The target was mitochondrial alpha-ketoglutarate-dependent dioxygenase alkB homolog 7 from the melanogaster group.

Target sequence: MLVLRRLASPGANFVGVRGRSLSLVEFAGQWSSLERRQFQANMRVICDFVTEKEEQRLIREIEPHISRLPYESSHWDDAIHGYREVERKKWTPHSRAVLDRVSREACGGHVLPFVHVLDLAEVGMVKPHVDSTRFCGHTIAGISLLSDCVMRLKRATKDTVGHSADVLLPRRSLYIMSHLARYEFTHEILVGEQSRFREYPVKRSRRISIICRTEP

Starting nanobody (VHH), numbered sequentially along the chain: QVQLVESGGGLVQAGDSLRLSCAASGRTRSIYVDGWFRQALGKEREFVAVITSSFGITYYTDSVKGRFTISRDNAKNTVYLQMNSLKPEDTAVYYCARNSGPFWNFDFGTGDFKYWGQGTQVTVSS

The two are predicted to dock like this:
Amino acid sequence: MLVLRRLASPGANFVGVRGRSLSLVEFAGQWSSLERRQFQANMRVICDFVTEKEEQRLIREIEPHISRLPYESSHWDDAIHGYREVERKKWTPHSRAVLDRVSREACGGHVLPFVHVLDLAEVGMVKPHVDSTRFCGHTIAGISLLSDCVMRLKRATKDTVGHSADVLLPRRSLYIMSHLARYEFTHEILVGEQSRFREYPVKRSRRISIICRTEP
Amino acid sequence: QVQLVESGGGLVQAGDSLRLSCAASGRTRSIYVDGWFRQALGKEREFVAVITSSFGITYYTDSVKGRFTISRDNAKNTVYLQMNSLKPEDTAVYYCARNSGPFWNFDFGTGDFKYWGQGTQVTVSS
Repeated sequence: MLVLRRLASPGANFVGVRGRSLSLVEFAGQWSSLERRQFQANMRVICDFVTEKEEQRLIREIEPHISRLPYESSHWDDAIHGYREVERKKWTPHSRAVLDRVSREACGGHVLPFVHVLDLAEVGMVKPHVDSTRFCGHTIAGISLLSDCVMRLKRATKDTVGHSADVLLPRRSLYIMSHLARYEFTHEILVGEQSRFREYPVKRSRRISIICRTEP
Repeated sequence: QVQLVESGGGLVQAGDSLRLSCAASGRTRSIYVDGWFRQALGKEREFVAVITSSFGITYYTDSVKGRFTISRDNAKNTVYLQMNSLKPEDTAVYYCARNSGPFWNFDFGTGDFKYWGQGTQVTVSS
């Protein structure tokens, strides 16, 4: 992934674990310095949050439950395409240890006991949305497995000149979307030709995300 | 592809109990929400109660909390609404509904539910 390393040029930064420093947010539109700082405080990405072994164990645990389901699809009015999903409460000790790390890093004590697992096919996408406040409080945290992807966030106001931010979510990273980013921005997962970061392609393959949410 | 059939409506006196049933058939997703809505004469259809397919999490509109209980029998693919201490203002056509959209994109509005039953009348006399 030489393209991604070039995007991490001098002066760029990210919130990371394991000593890596990358700028994973690309702002577009009219942003003040204050707005950028507020967004970045509320949209964090921690690279290499899980190891390759942890990813393999998580996938092995998830696959029997989710692979039995067909992918859902729609051609004209669906908010999401090429997806399947499950919710799980029971996890092996190894997986529980990973989920406990997510809770400590992102969720501040009151994580919903059920964990959402979303499987996007290679052509699968999530259209712009804001998560329901009935099922989710102030923070959403997701582990990205199997694929890199680009999450696009746009201001959910009626403003015709909106802010947008493209956030790179590397494979095995944790994103933490809270407060401002969680409530005031729509988010979507890009696919195909739109899956680019700083003008470079970000190849989408099948992506599994493990999503923890705070209590509403 | 999902069909919903309500039953159990009727005429009762204030203070009585009534149990509504909603039998579902057709293709089922792993994550979905079943709900009861009601529509009184001259009013818009309103949310009453919902239950999630996973872990049975429930939500109620304020006017029915403590009196109504939504439950689900997975073996029969049937959702129930136990209505206790009925009041004349509970008079309405009650509709069973199921969503089919993604879990996070769900806010208990009528637009979030794709599948609806025919409705069953509940009339509570004073």

All structures and outcomes here were computed with a structural model, and though plausible, they have not been measured.

## Design 1: R29W

The first replacement was at the binder's Arg29 in CDR1, which formed a salt bridge with target Glu72 and a hydrogen bond with target Tyr83. R29W ranked worse than the starting design, which remained the template, the best design so far. No reliable pose emerged, but losing the charge pair was a plausible cost.

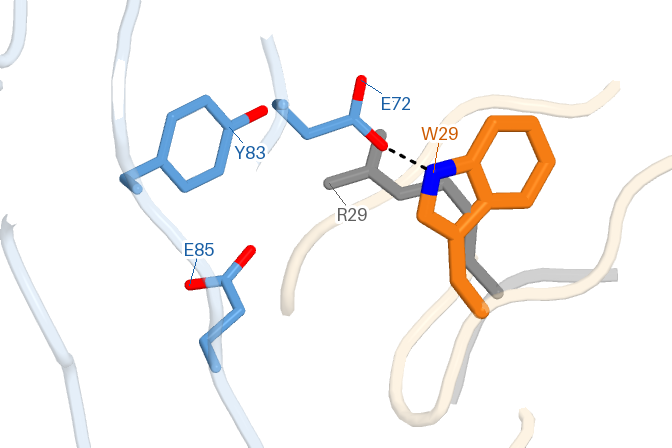
R29W beside target Glu72, Tyr83 and Glu85, with the old side chain gray, the new one orange and target residues blue. The close-ups each come from a single predicted structure, whose polar contacts are dashed; the text counts only contacts that most of the models share.

## Design 2: T52P, F106I, D107P

The binder's Thr52 and Phe106 rested against target Phe135. The Phe106 backbone also hydrogen-bonded to target Ser132, while Asp107 held target Arg134 through a salt bridge and a backbone hydrogen bond. Together, the replacements were predicted to impair binding, and the pose was uncertain. Proline restricts the backbone and lacks an amide hydrogen, so either proline may have disturbed its loop.

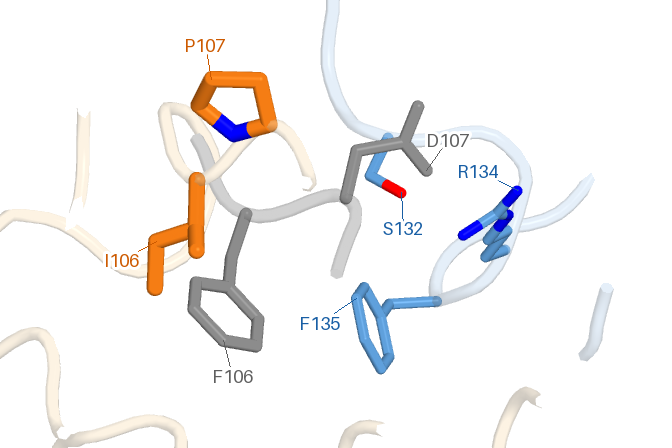
F106I and D107P near target Ser132, Arg134 and Phe135.

## Design 3: R27D, R29L, S30F

In CDR1, Arg27 and Arg29 both paired with target Glu72, while Ser30 touched target Leu69 and hydrogen-bonded to the backbone of target Glu85. This design was a far poorer predicted binder and could not be placed reliably. Removing both positive charges and adding an acid near Glu72 probably hurt, though the bulky Phe30 may also have contributed.

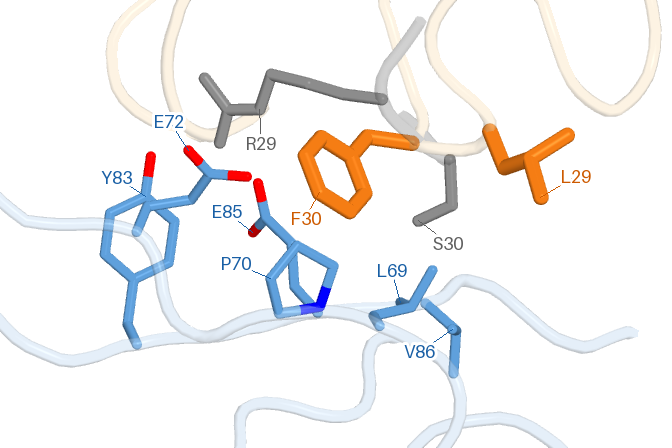
S30F and R29L laid onto the earlier pose, near target Leu69, Glu72, Tyr83 and Glu85.

## Design 4: D107N

D107N neutralized the CDR3 aspartate that paired with target Arg134. Predicted binding was essentially unchanged, and the template was kept. Asn107 only grazed target Ser132 and Arg134, suggesting that the salt bridge had offered little net benefit.

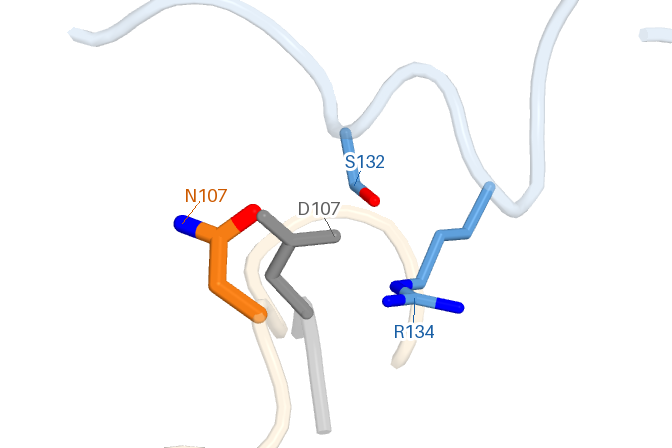
D107N beside target Ser132 and Arg134.

## Design 5: F106I, D107N

D107N returned alongside F106I, which replaced the binder's ring lying against target Phe135. The pair ranked better and became the template. Ile106 kept the backbone hydrogen bond to target Ser132 but lost the Phe135 contact in this pose. Since D107N alone had been neutral, the gain likely came from isoleucine, alone or in concert with Asn107, although the contacts did not explain it.

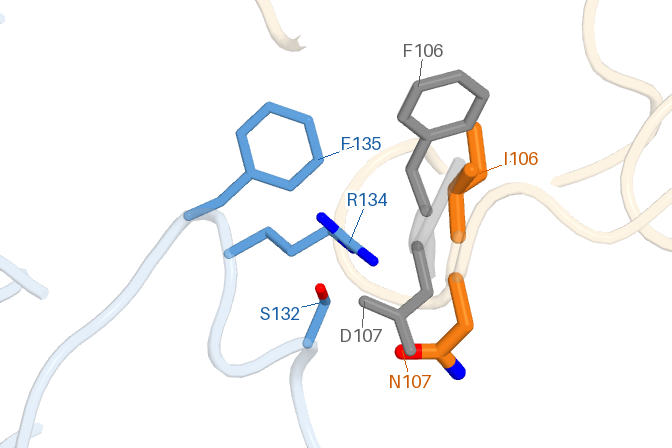
F106I and D107N with target Ser132, Arg134 and Phe135.

## Design 6: I31L, G101R, W104Y

The binder's Ile31 lay along target Glu85, Val86 and Glu87, and Gly101 had no stable partner. Its Trp104 sat against target His116, Leu118, His129 and Asp131. The combination outperformed the template in silico and was carried forward.

Leu31 kept the same neighbors, and Arg101 only brushed the target. Tyr104 retained a backbone hydrogen bond with target Ser132, hydrogen-bonded to target Glu87, and met target His116, Phe135 and Arg213. Its hydroxyl may have suited this polar site, but no replacement could be credited individually.

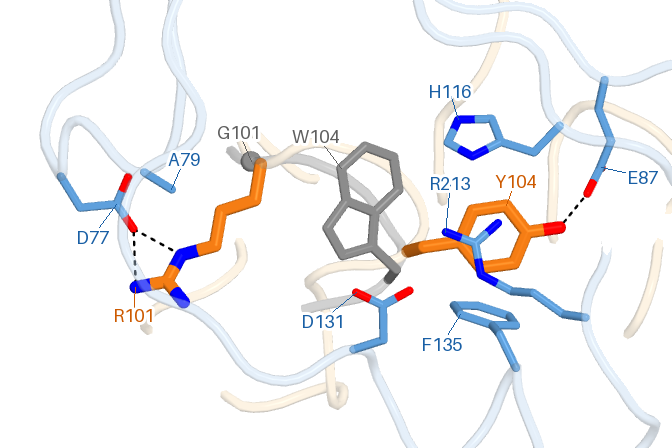
W104Y and G101R among target Ala79, Glu87, His116, Phe135 and Arg213.

## Design 7: P102G

Pro102 in CDR3 leaned on target Ile80 and Tyr83. Replacing it with glycine was predicted to improve binding, giving a new template. Gly102 hardly reached the target, but the binder's Ser54 and Phe55 gained packing against target Glu87 and Arg88, respectively. Some contacts disappeared, including the binder's Arg29 salt bridge. A more flexible CDR3 may have let the other loops settle more favorably.

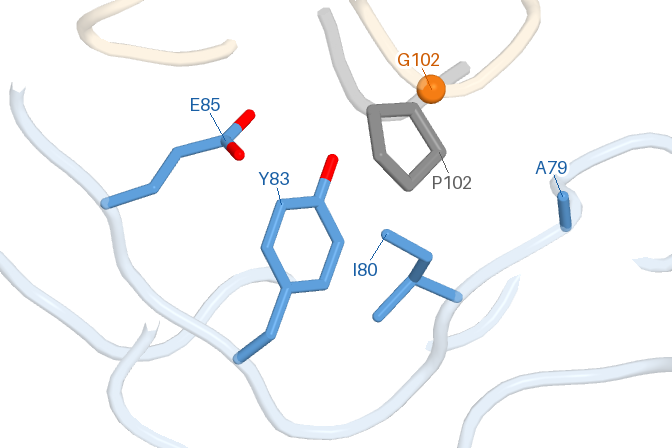
P102G near target Ala79, Ile80, Tyr83 and Glu85.

## Design 8: F103N, F108E

Polar residues replaced two CDR3 rings: Phe103, which touched target Glu87, and Phe108, which covered target Arg134 and Phe135. The design ranked far worse. Asn103 reached Phe135 and Glu108 lay against Arg134 without a salt bridge, while the binder's Asn107 lost its hold on target Ser132. Polar groups were probably poor company for the hydrophobic Phe135 ring.

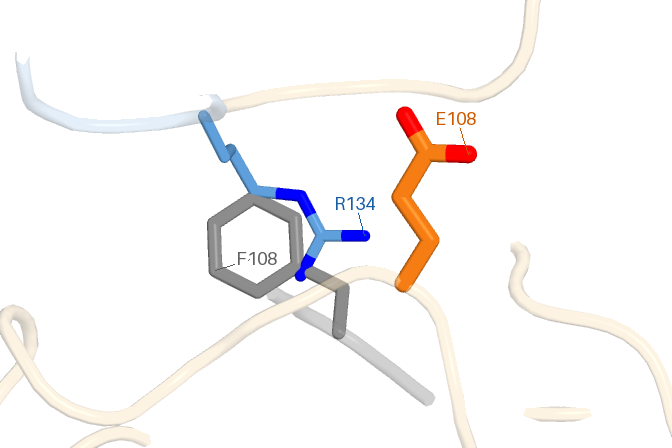
F108E beside target Arg134, with the old binder laid onto the new pose.

## Design 9: N99H, F103L, F108G

The same two rings, facing target Glu87, Arg134 and Phe135, now became leucine and glycine, and histidine replaced the binder's Asn99, which had no consistent contact. This design was predicted to bind better and became the template.

The pose shifted, with Leu103 against target Phe135, Gly108 scarcely touching it and His99 still unengaged. The binder's framework Phe47 met target Arg134, and its Arg29 regained the salt bridge. Neither ring was therefore essential. Leucine plausibly suited Phe135 better than the similarly sized but polar asparagine, although neither was tested alone.

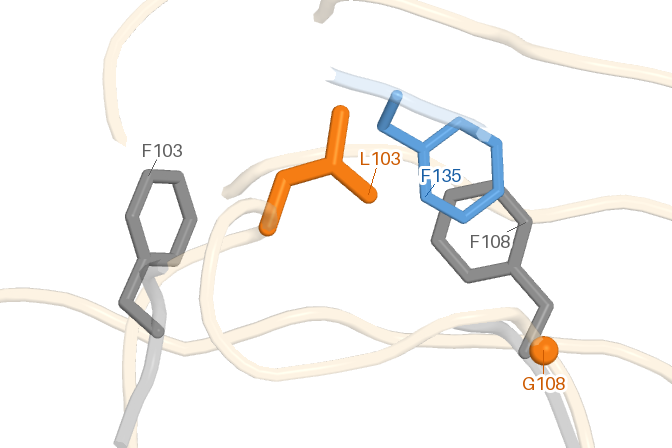
F103L and F108G beside target Phe135, with the old binder laid onto the new pose.

## Design 10: R29W, S100W, N107Y

In the template, the binder's Arg29 paired with target Glu72 and Ser100 skimmed target Tyr83. Its Asn107 had by now acquired a hydrogen-bond network with target Ser132, Thr133 and Arg134. Placing aromatics at all three positions was predicted to impair binding greatly.

Trp29 made only slight contact, Trp100 met target Asp78, and Tyr107 moved toward target Val130 and Asp131. The new packing apparently could not make up for the lost salt bridge and network.

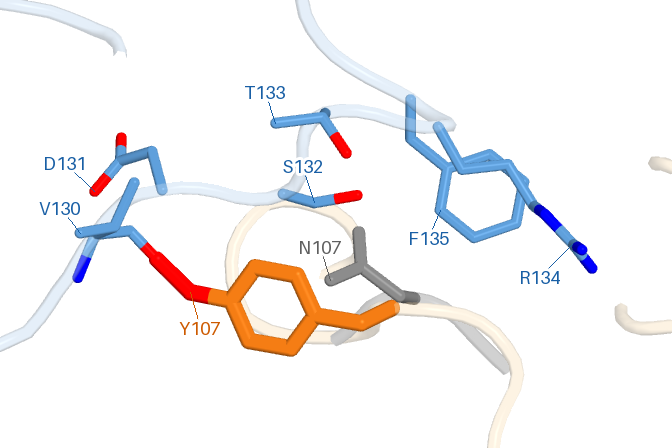
N107Y along the target stretch from Val130 to Phe135.

## Design 11: L31F, R101S, N107S

The binder's Leu31 followed the target strand from Glu85 to Glu87, and its Asn107 gripped the target's Ser132 loop. Its Arg101 now lay across target Ile80 and Tyr83 and formed a salt bridge with target Glu85. The replacements underperformed badly in silico, leaving no trustworthy pose. Serine was probably too short to preserve either set of polar contacts, and Phe31 may have crowded the strand.

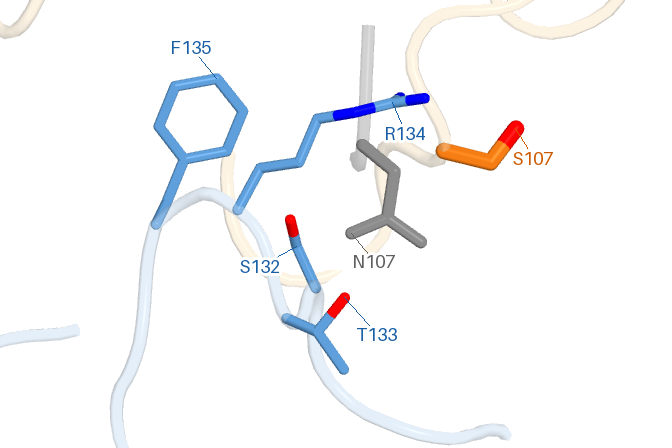
N107S near target Ser132, Thr133, Arg134 and Phe135.

## Design 12: Y104E

The binder's Tyr104 contacted target Leu112, Phe114 and Arg213, and bonded backbone to backbone with target Ser132. Y104E ranked about level with the template and was not adopted. Glu104 kept the backbone bond and the Arg213 contact, despite lying near the like charges of target Glu85 and Glu87. This suggested that the backbone mattered more here than the ring.

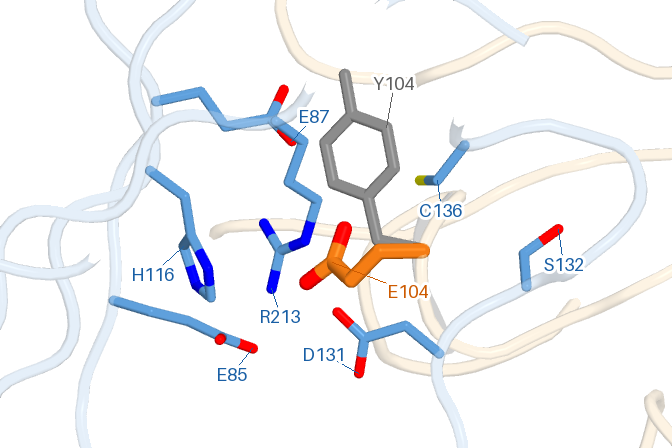
Y104E among target Glu85, Glu87, His116, Ser132 and Arg213.

## Design 13: I106K

In this template, the binder's Ile106 touched target Phe135 as well as bonding through its backbone to target Ser132. Lysine made the design a much poorer predicted binder. The backbone bond survived, but the packing did not, and the binder's Arg101 lost its contacts with target Ile80, Tyr83 and Glu85. A charge at this hydrophobic spot likely unsettled CDR3 more widely.

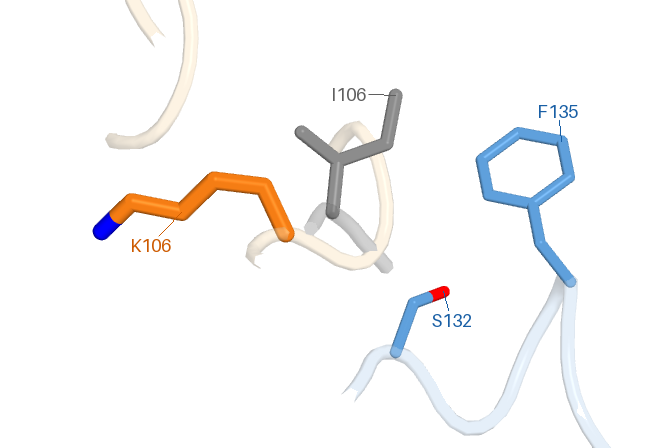
I106K beside target Ser132 and Phe135.

## Design 14: R27K, I57Y, N107H

The binder's Arg27 paired with target Glu72, its Ile57 touched target Phe114, and its Asn107 bonded to target Ser132 through Arg134. With all three replaced, the design ranked far worse. Lys27 had no stable partner despite its charge, while Tyr57 spread over target Leu112, Phe114 and Phe135. His107 rested against target Asp131 and Ser132 without the hydrogen bonds. The polar losses probably outweighed the added packing.

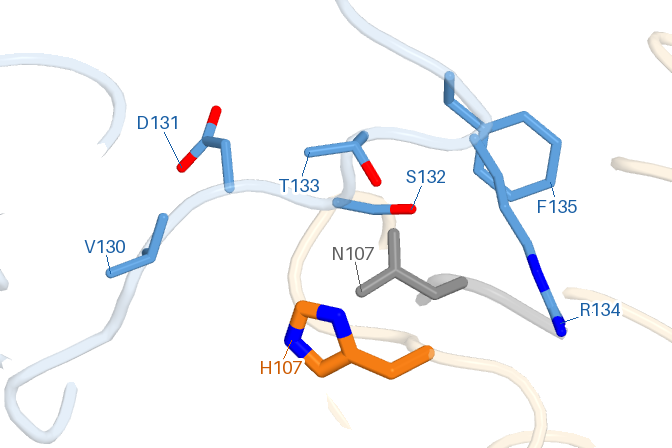
N107H along target residues Val130 to Phe135.

## Design 15: Y104W, N107D

These replacements restored the starting residues at the binder's Tyr104, beside target Phe114 and Arg213, and at Asn107, on the target's Ser132 loop. Predicted binding stayed much the same, so the template stood. Trp104 contacted target Glu85, His116 and Arg213 and kept its backbone bond. Asp107 preserved the hydrogen-bond network, presumably because it closely matches asparagine in shape.

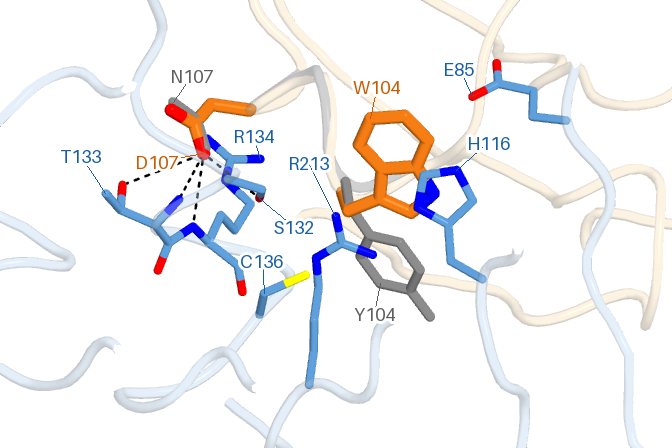
Y104W and N107D with target Glu85, His116, Ser132, Thr133, Arg134 and Arg213.

## Design 16: N105S

Asn105 in CDR3 had no lasting contact with the target. N105S was predicted to improve binding and was adopted. Ser105 found no partner either, but neighboring Tyr104 gave up target Phe114 and gained hydrogen bonds to target Glu85 and His116. The benefit was probably indirect, with the smaller residue letting the loop reposition the tyrosine.

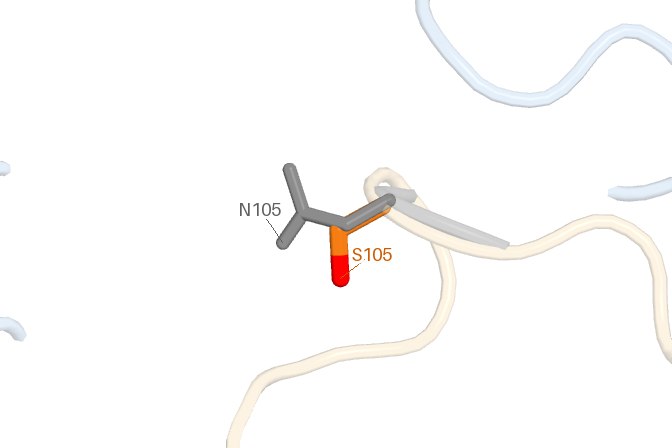
N105S, with no target residue close enough to be drawn.

## Design 17: S100T

S100T added a methyl group to the binder's Ser100, which only grazed target Tyr83. The ranking hardly moved, and serine was retained. Thr100 made the same marginal contact, so the extra methyl apparently had little to engage.

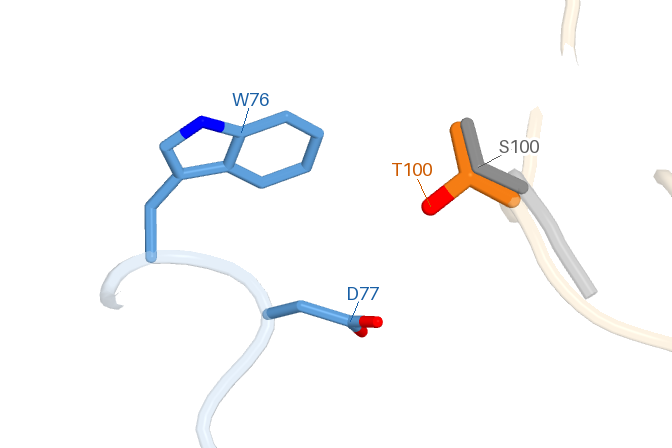
S100T near target Trp76 and Asp77.

## The final design and the target's preferences

Design 16 was the best overall, ranking far better than the start, with a confidently predicted interface. It carried I31L, N99H, G101R, P102G, F103L, W104Y, N105S, F106I, D107N and F108G.

Final sequence: QVQLVESGGGLVQAGDSLRLSCAASGRTRSLYVDGWFRQALGKEREFVAVITSSFGITYYTDSVKGRFTISRDNAKNTVYLQMNSLKPEDTAVYYCARHSRGLYSINGGTGDFKYWGQGTQVTVSS

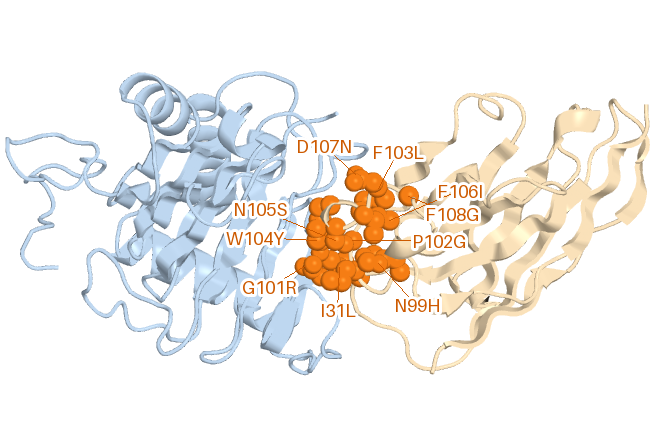
The final complex, with the target pale blue, the binder pale orange and side chains that differ from the start as orange spheres.

The predictions favored positive charge against the target's acids, with the binder's Arg27 and Arg29 on target Glu72 and its Arg101 on target Glu85. Along the target strand from Glu85 to Glu87, the binder kept the small Ser30 and Ser54 and the aliphatic Leu31. The target's rings favored hydrophobic cover: Phe114 from the binder's Phe55 and Ile57, and Phe135 from its Val50, Tyr59, Leu103 and Ile106.

The target loop from Ser132 to Arg134 was best matched by backbone hydrogen bonds from binder positions 104 and 106, with asparagine or aspartate at 107. Position 104 tolerated varied side chains, and small residues at 102 and 105 helped, probably by letting CDR3 adjust.

The predictions most directly disfavored tryptophan at binder position 29 and lysine at 106. Combined replacements gave less certain warnings against removing the other interface arginines, adding bulk at 30, 31, 57 or 100, making 103 and 108 polar, introducing proline at 52 or 107, or giving 107 a side chain of a different size.